# Side-chain changes in a minibinder against ATPase P

The target is a bacterial ATPase P, possibly a single domain of it.

Target sequence: MTLRIKNLLLDLNGTLGLDGHLLDGVKERLFRLRDSFNIYIMTADTHGTAKTLKKQLGVQFVPMEKDYGMIQKLEFLKHIGEESTVTIGNGSNDVLMLKEAAIGICVIGREGASWEAIQNSDVIVRDINDALEMLLNPKRVIATLRR

Starting binder sequence: SNPRALTENQRDFLSRLLDEYLDTDDRLLKEWISMMFRQVLGGKYFTDREVDEIIEIGREQGVDAAIREARRRAGQ

The predicted pose of the binder on its target:
Amino acid sequence: MTLRIKNLLLDLNGTLGLDGHLLDGVKERLFRLRDSFNIYIMTADTHGTAKTLKKQLGVQFVPMEKDYGMIQKLEFLKHIGEESTVTIGNGSNDVLMLKEAAIGICVIGREGASWEAIQNSDVIVRDINDALEMLLNPKRVIATLRR
Amino acid sequence: SNPRALTENQRDFLSRLLDEYLDTDDRLLKEWISMMFRQVLGGKYFTDREVDEIIEIGREQGVDAAIREARRRAGQ
Repeated sequence: MTLRIKNLLLDLNGTLGLDGHLLDGVKERLFRLRDSFNIYIMTADTHGTAKTLKKQLGVQFVPMEKDYGMIQKLEFLKHIGEESTVTIGNGSNDVLMLKEAAIGICVIGREGASWEAIQNSDVIVRDINDALEMLLNPKRVIATLRR
Repeated sequence: SNPRALTENQRDFLSRLLDEYLDTDDRLLKEWISMMFRQVLGGKYFTDREVDEIIEIGREQGVDAAIREARRRAGQ
């Protein structure tokens, strides 16, 4: 089975950033990943911080309703193609997109991760940059998911 | 109360959808935003052209004007 990944669908807070700021190394890795993937960051927080991050990162930001995030993340995943998308998240509103993506990656970072997100993902990492490096080096992802 | 009145969260969401629709060149994201705009505004009443026209009104006059125009076209 060969996975043909085209898209990354990424949660922002608790996954790529902490307290409104990107974690170290994330920007550089997203710039490298843009060459190979369509990158979508999906967030309810589009206040000044999200607009600034969009300009800094040069990737697509997908607006989301605060109270409907779980369903909207899944619906957007289906819209761009579940079978060609890696999702990365940490929270309860990420559960469905982590479960239904070609590869769901759960980040157990400084904000932690929900138990349901962990249970419904394919890969678990402690550092977002480990997940991004796996996507830059896809043999690492294949080895993790093979039996 | 008006059962078709938008909550503050819905109004905020429409405003964010409008801003992004006007800013992005990503076709799938534009399609998604149009779908969400229709869903919040009652979906079945708007073609793609109508959504574009309503969004342009929001660009020129603000999100409240876009909401009023959407309701006018839907017979509300």

All structures and binding effects described here are computed predictions, not experimental findings.

## 1. N9D

The N9D candidate is predicted to bind about as well as the starting design. Asn9, in the binder's first helix, only grazes the target's Asp67, and the aspartate makes similarly faint contact with the target's Lys66. The new charge seems too peripheral to matter in this pose, and the starting design remains the current lead.

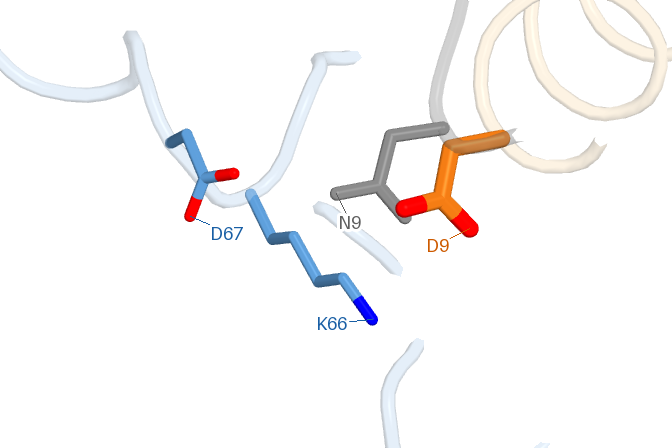
N9D is shown near the target's Lys66 and Asp67, with the old side chain gray, the new one orange and target residues blue. Only one of the repeated predictions is pictured each time, with dashes for its possible hydrogen bonds; the text goes by what most predictions agree on, which may be fewer bonds.

## 2. E20Q

Relative to the current lead, E20Q leaves the modelled association essentially unaltered. Glu20, in the binder's first helix, forms a salt bridge with the target's Lys54 and rests against its Pro63. Neutral glutamine gives up the bridge but lies against the target's Phe61 and Pro63, which may compensate. The change is not kept.

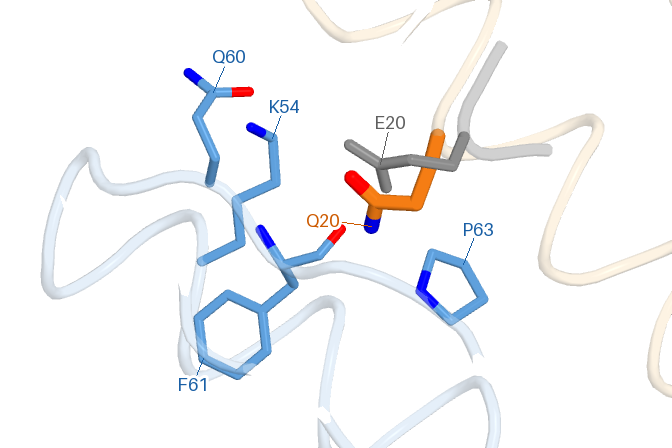
E20Q is shown with the target's Lys54, Gln60, Phe61 and Pro63.

## 3. L17H + M35Q

Next comes L17H + M35Q, which is expected to hurt binding. In the binder's first helix, histidine retains Leu17's contact with the target's Pro63. In the second, glutamine loses Met35's marginal contact with the target's His79.

The surroundings also shift. The binder's Phe13 leaves the target's Met64 and Glu65, and its Arg16 loses a hydrogen bond to the backbone of Met64. Meanwhile the binder's Trp32 bonds to the backbone of Pro63, and its Ile33 and Met36 reach Pro63 and Met64, respectively. Replacing hydrophobic side chains with polar ones may reseat the helices less favorably, but neither change can be singled out. Both are dropped.

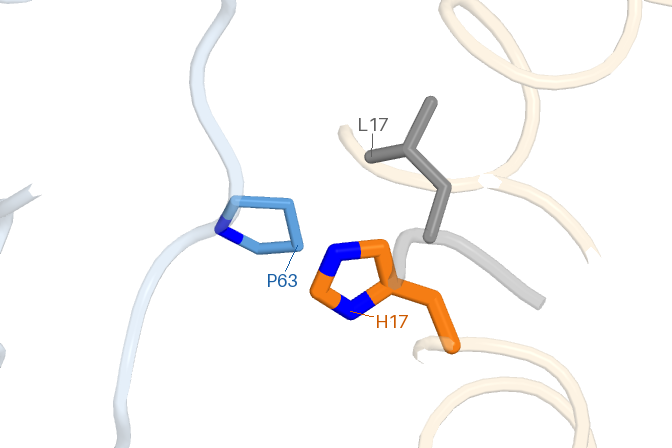
L17H is shown beside the target's Pro63.

## 4. L17I + L29E

With L17I + L29E, predicted recognition of the target is much poorer. Isoleucine at binder position 17 still touches the target's Pro63. Leu29, in the binder's second helix, sits against the target's Val62 and Phe76, whereas glutamate reaches only Val62. A carboxylate is costly to strip of water and gains little on a nonpolar surface, making L29E the likelier cause, although it is not tested alone. The current lead stands.

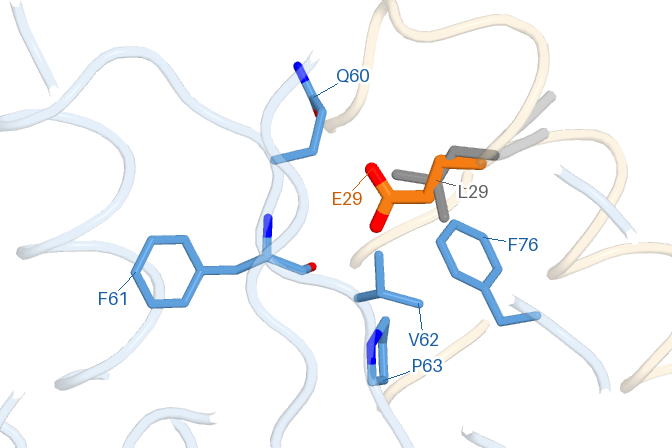
L29E is shown with the target's Gln60, Phe61, Val62, Pro63 and Phe76.

## 5. D26W + E31K

The D26W + E31K candidate is thought to be far less able to bind. Asp26, in the loop between the binder's first two helices, hydrogen-bonds to the target's Tyr40 and nestles against both Tyr40 and Gln60. Glu31, in the binder's second helix, touches the target's His79.

The candidate cannot be placed reliably on the target, so its contacts are unknown. Bulky tryptophan may not fit where aspartate does, and the charge reversal at position 31 could also contribute. Neither change is retained.

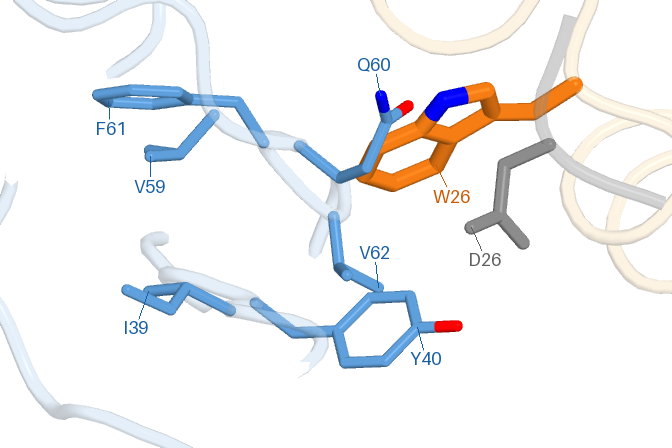
D26W, laid onto the earlier design's pose, is shown with the target's Ile39, Tyr40, Val59, Gln60, Phe61 and Val62.

## 6. L28P

L28P makes no appreciable difference to the computed association. Leu28, near the start of the binder's second helix, leans on the target's His79 and Ile80 and hydrogen-bonds to His79 through its own backbone. Proline loses the packing but preserves the bond. Helices often tolerate proline in their first turn, and the backbone may matter more here than the side chain. The current lead keeps leucine.

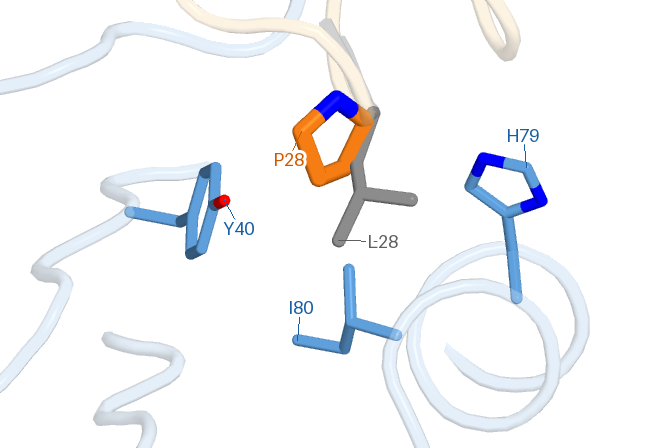
L28P is shown with the target's Tyr40, His79 and Ile80.

## 7. R16N

R16N, in turn, is predicted to leave binding much as it is. Arg16, in the binder's first helix, touches the target's Thr46 and hydrogen-bonds to the backbone of its Met64. The shorter asparagine lacks that bond but contacts the target's Thr46 and Pro63, while the binder's Trp32 slips away from the target's Met42. The arginine's bond therefore appears dispensable in this setting. The change is not adopted.

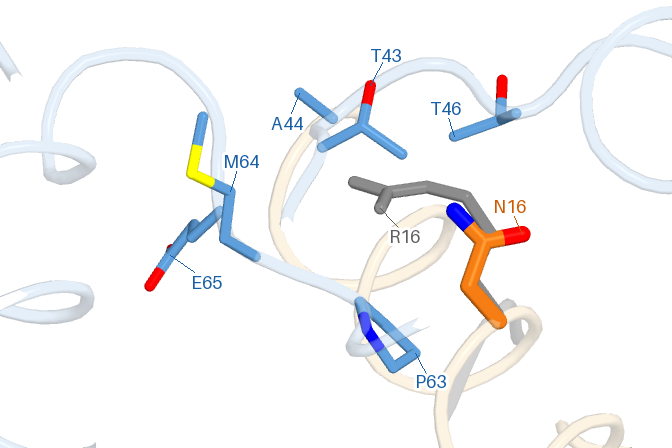
R16N is shown with the target's Thr43, Ala44, Thr46, Pro63, Met64 and Glu65.

## 8. W32F

In the W32F candidate, modelled recognition is intact. Trp32, in the binder's second helix, spreads across the target's Met42, Val62, Gln72, Glu75, Phe76 and His79. Phenylalanine covers only Val62, Glu75 and Phe76. A smaller aromatic ring apparently supplies the packing that counts, but with no advantage, so tryptophan stays.

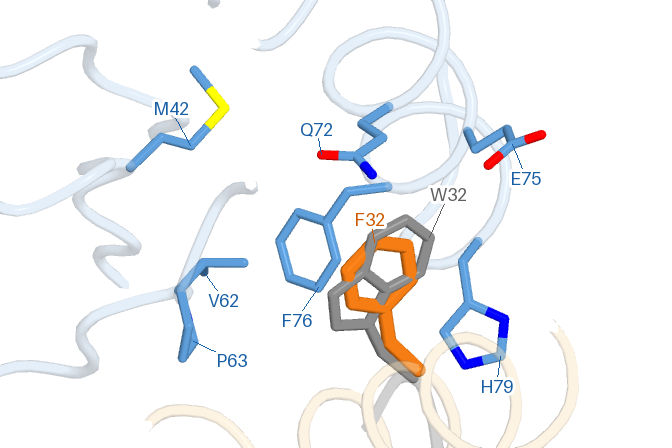
W32F is shown with the target's Met42, Val62, Pro63, Gln72, Glu75, Phe76 and His79.

## 9. E20S

The E20S candidate is expected to bind about as well as the current lead. Serine gives up the binder's salt bridge from position 20 to the target's Lys54, but hydrogen-bonds to the backbone of the target's Phe61 and still touches its Pro63. As with glutamine, a neutral polar residue seems able to trade the bridge for other contacts. Glu20 is retained.

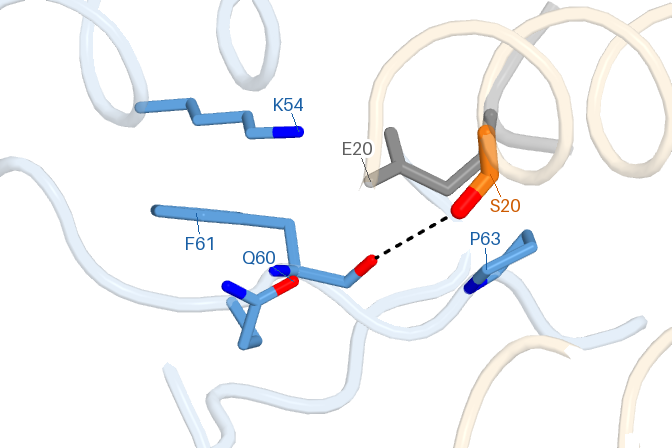
E20S is shown with the target's Lys54, Gln60, Phe61 and Pro63.

## 10. W32Y

Compared with the current lead, W32Y leaves the predicted association about the same. The binder's new tyrosine keeps tryptophan's contacts with the target's Met42, Val62, Glu75 and Phe76, loses His79, and hydrogen-bonds to the backbone of Gln72. Together with W32F, this suggests that the site accepts aromatic rings with little preference among them. The change is not carried forward.

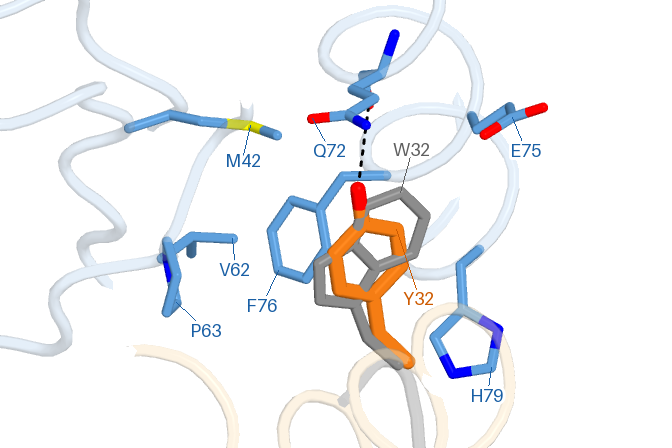
W32Y is shown with the target's Met42, Val62, Pro63, Gln72, Glu75, Phe76 and His79.

## 11. D26P

Now consider D26P, which is predicted to hurt binding severely. As with D26W + E31K, no dependable bound arrangement emerges, but here position 26 alone is responsible. Proline's side chain cannot reproduce the hydrogen bond from the binder's Asp26 to the target's Tyr40, and its ring restricts the backbone. Both results fit the inference that aspartate anchors the loop against the target's Tyr40 and Gln60, or holds it in a suitable shape. Asp26 stays.

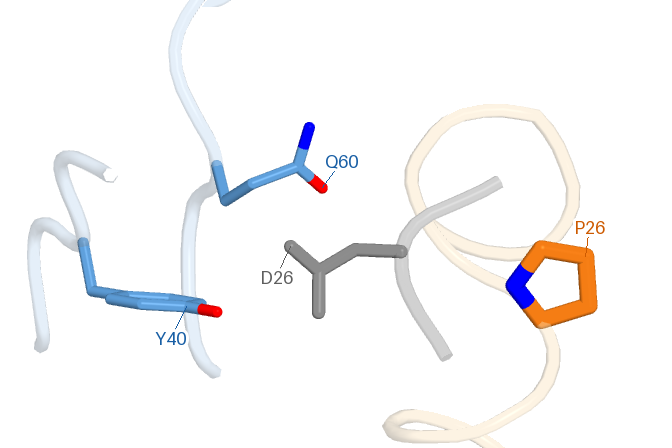
D26P, laid onto the earlier design's pose, is shown with the target's Tyr40 and Gln60.

## 12. D19S

With D19S, computed recognition of the target is better. Asp19, in the binder's first helix, forms a salt bridge with the target's Lys51, while serine makes no lasting contact with the target. The contacts do not explain the gain, though exposed salt bridges often contribute little because water competes for both charges. This candidate becomes the current lead.

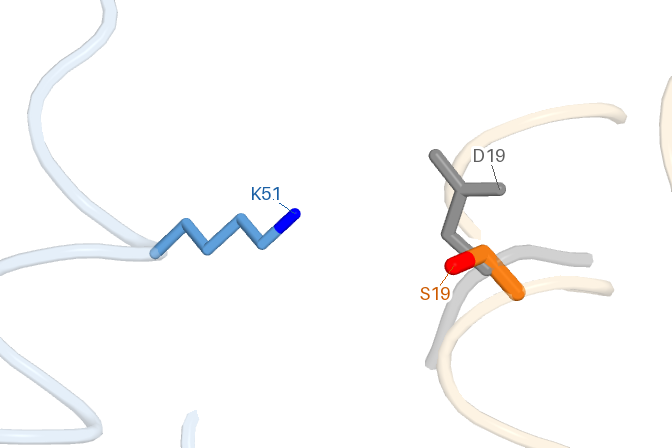
D19S is shown near the target's Lys51.

## 13. F13P + E20I

The F13P + E20I candidate is thought to bind far less well than the current lead. Phe13, in the binder's first helix, covers the target's Pro63, Met64 and Glu65, and proline loses all of this. Isoleucine at binder position 20 keeps the target's Pro63 but loses both packing and the salt bridge with its Lys54.

The binder's Arg16 also loses its bond to the target's Met64 backbone. New contacts from the binder's Glu31 to the target's His79, and from its Trp32 and Met36 to the target's Pro63, do not make up the difference. Proline within a helix is a plausible source of disruption, but the two changes cannot be separated. Both are discarded.

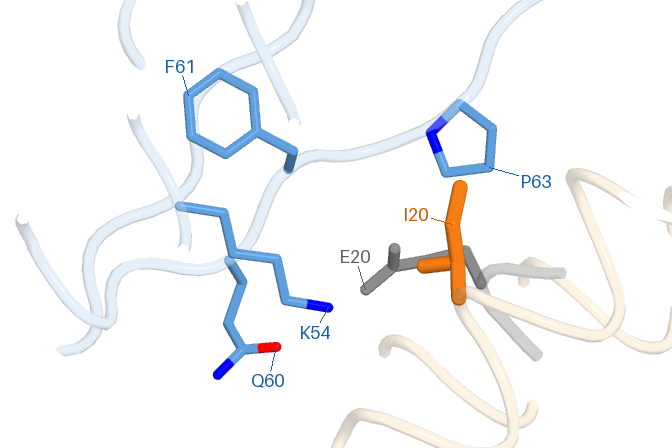
E20I is shown with the target's Lys54, Gln60, Phe61 and Pro63.

## 14. N9D

Made on the current lead, which now carries Ser19, N9D weakens the modelled association. The binder's Asn9 has no persistent contact with the target here, but aspartate lands close to the target's Asp67, where like charges would repel. In the first candidate, the same change was neutral and brushed the target's Lys66 instead. Its cost thus seems to depend on which neighbor it faces. Asn9 is kept.

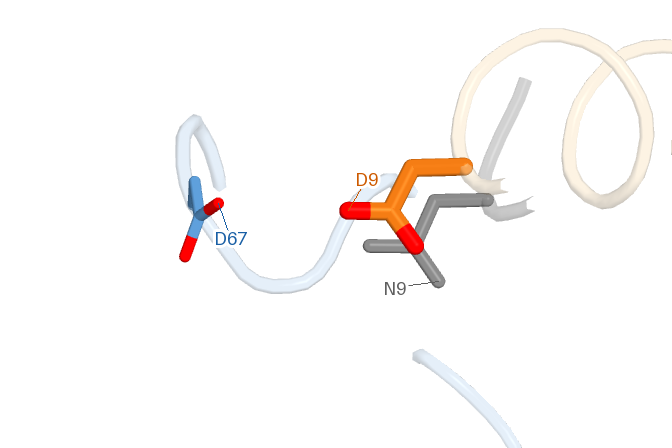
N9D is shown near the target's Asp67.

## 15. E20I + D25E

The next pairing, E20I + D25E, is expected to hurt binding greatly. Isoleucine at binder position 20 again touches the target's Pro63 while losing its Lys54. In the binder's loop, glutamate loses Asp25's slight contact with the target's Gln60.

Losing the salt bridge is an incomplete explanation, since glutamine and serine were tolerated at position 20 in the starting design. Isoleucine's branched, nonpolar side chain may suit this site poorly, but it is never tested alone, and the loop change could also matter. The current lead is unchanged.

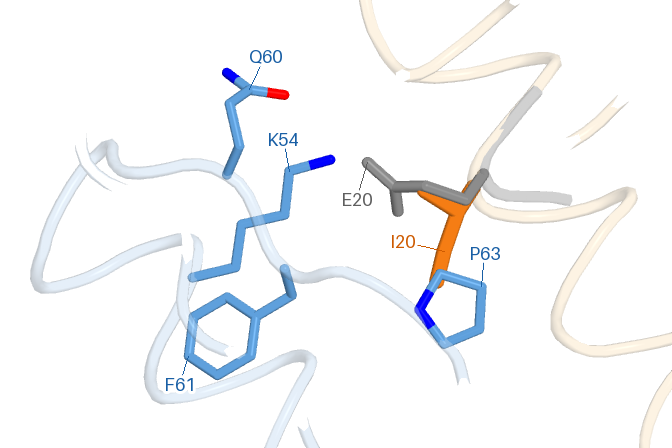
E20I is shown with the target's Lys54, Gln60, Phe61 and Pro63.

## 16. F13Y + I33L

In the F13Y + I33L candidate, predicted recognition is better. Tyrosine at binder position 13 preserves phenylalanine's contacts with the target's Pro63, Met64 and Glu65, and adds a hydrogen bond to its Gln72. In the binder's second helix, leucine meets the target's Pro63 just as Ile33 does. The binder's Arg16 also gains contact with Pro63, while its Leu28 no longer leans on the target's His79.

Adding a hydrogen bond without sacrificing ring packing is an attractive explanation, but leucine may also improve the fit or favor the helix, so neither earns sole credit. Both changes enter the current lead.

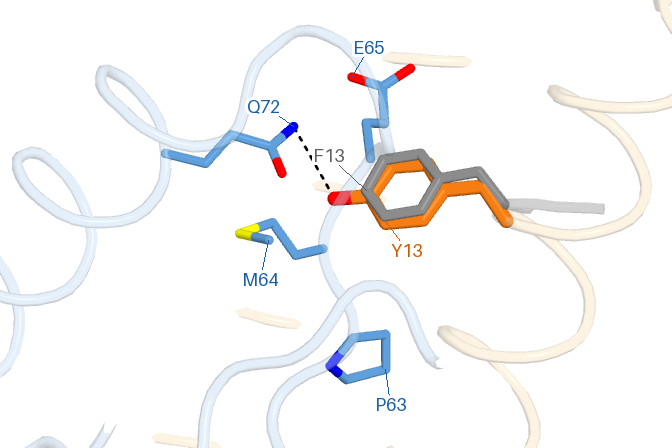
F13Y is shown with the target's Pro63, Met64, Glu65 and Gln72.

## 17. Y13S

The Y13S candidate is predicted to be less able to bind. Serine at binder position 13 hydrogen-bonds to the target's Glu65, but forfeits the ring's packing and the bond to the target's Gln72. The binder's Arg16 shifts toward the target's Thr46, losing Pro63 and its bond to the Met64 backbone. A hydroxyl alone appears insufficient, probably because the ring provides both surface and reach. Tyr13 stays.

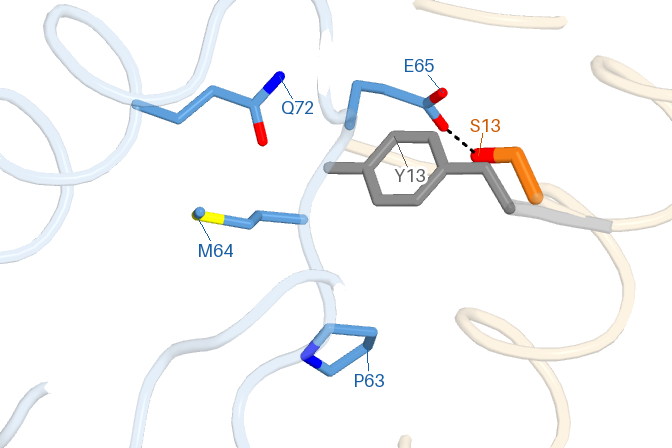
Y13S is shown with the target's Pro63, Met64, Glu65 and Gln72.

## The final design and the target's preferences

The best design overall carries F13Y + D19S + I33L. It is predicted to bind far better than the starting design, with a confidently modelled interface.

Final binder sequence: SNPRALTENQRDYLSRLLSEYLDTDDRLLKEWLSMMFRQVLGGKYFTDREVDEIIEIGREQGVDAAIREARRRAGQ

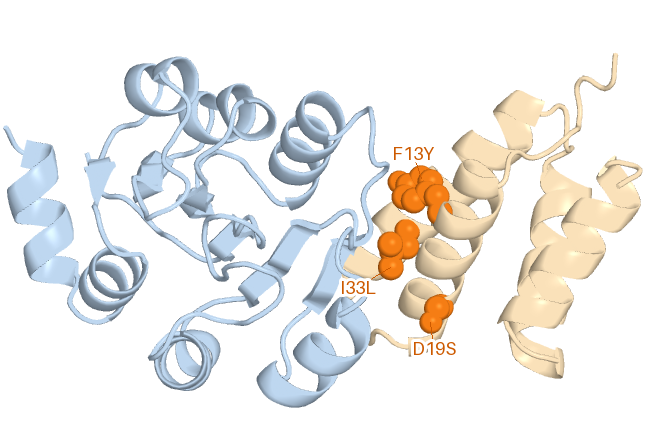
The final complex is shown with the target pale blue, the binder pale orange and the side chains that differ from the start as orange spheres.

The predictions favor a binder that surrounds the target's strand from Gln60 to Pro63 with hydrophobic side chains. The binder's Tyr13, Leu17 and Leu33 converge on Pro63, and its Leu29 covers the target's Val62 and Phe76. Binder position 13 favors an aromatic ring, with tyrosine also reaching the target's Gln72. Position 32, facing the target's helix around Phe76, accepts tryptophan, phenylalanine or tyrosine.

Among the polar contacts, the binder's Asp26 against the target's Tyr40 appears especially worth preserving. Salt bridges are more negotiable: binder position 20 tolerates glutamine or serine in place of glutamate, and position 19 is predicted to do better with serine than with aspartate. Binder positions 16 and 28 also allow some latitude.

The predictions disfavor proline at binder position 26, serine at 13 and a negative charge at 9 when it faces the target's Asp67. On the less certain evidence of paired changes, they also argue against proline at 13, histidine at 17, isoleucine at 20, tryptophan at 26 and a charged side chain at 29.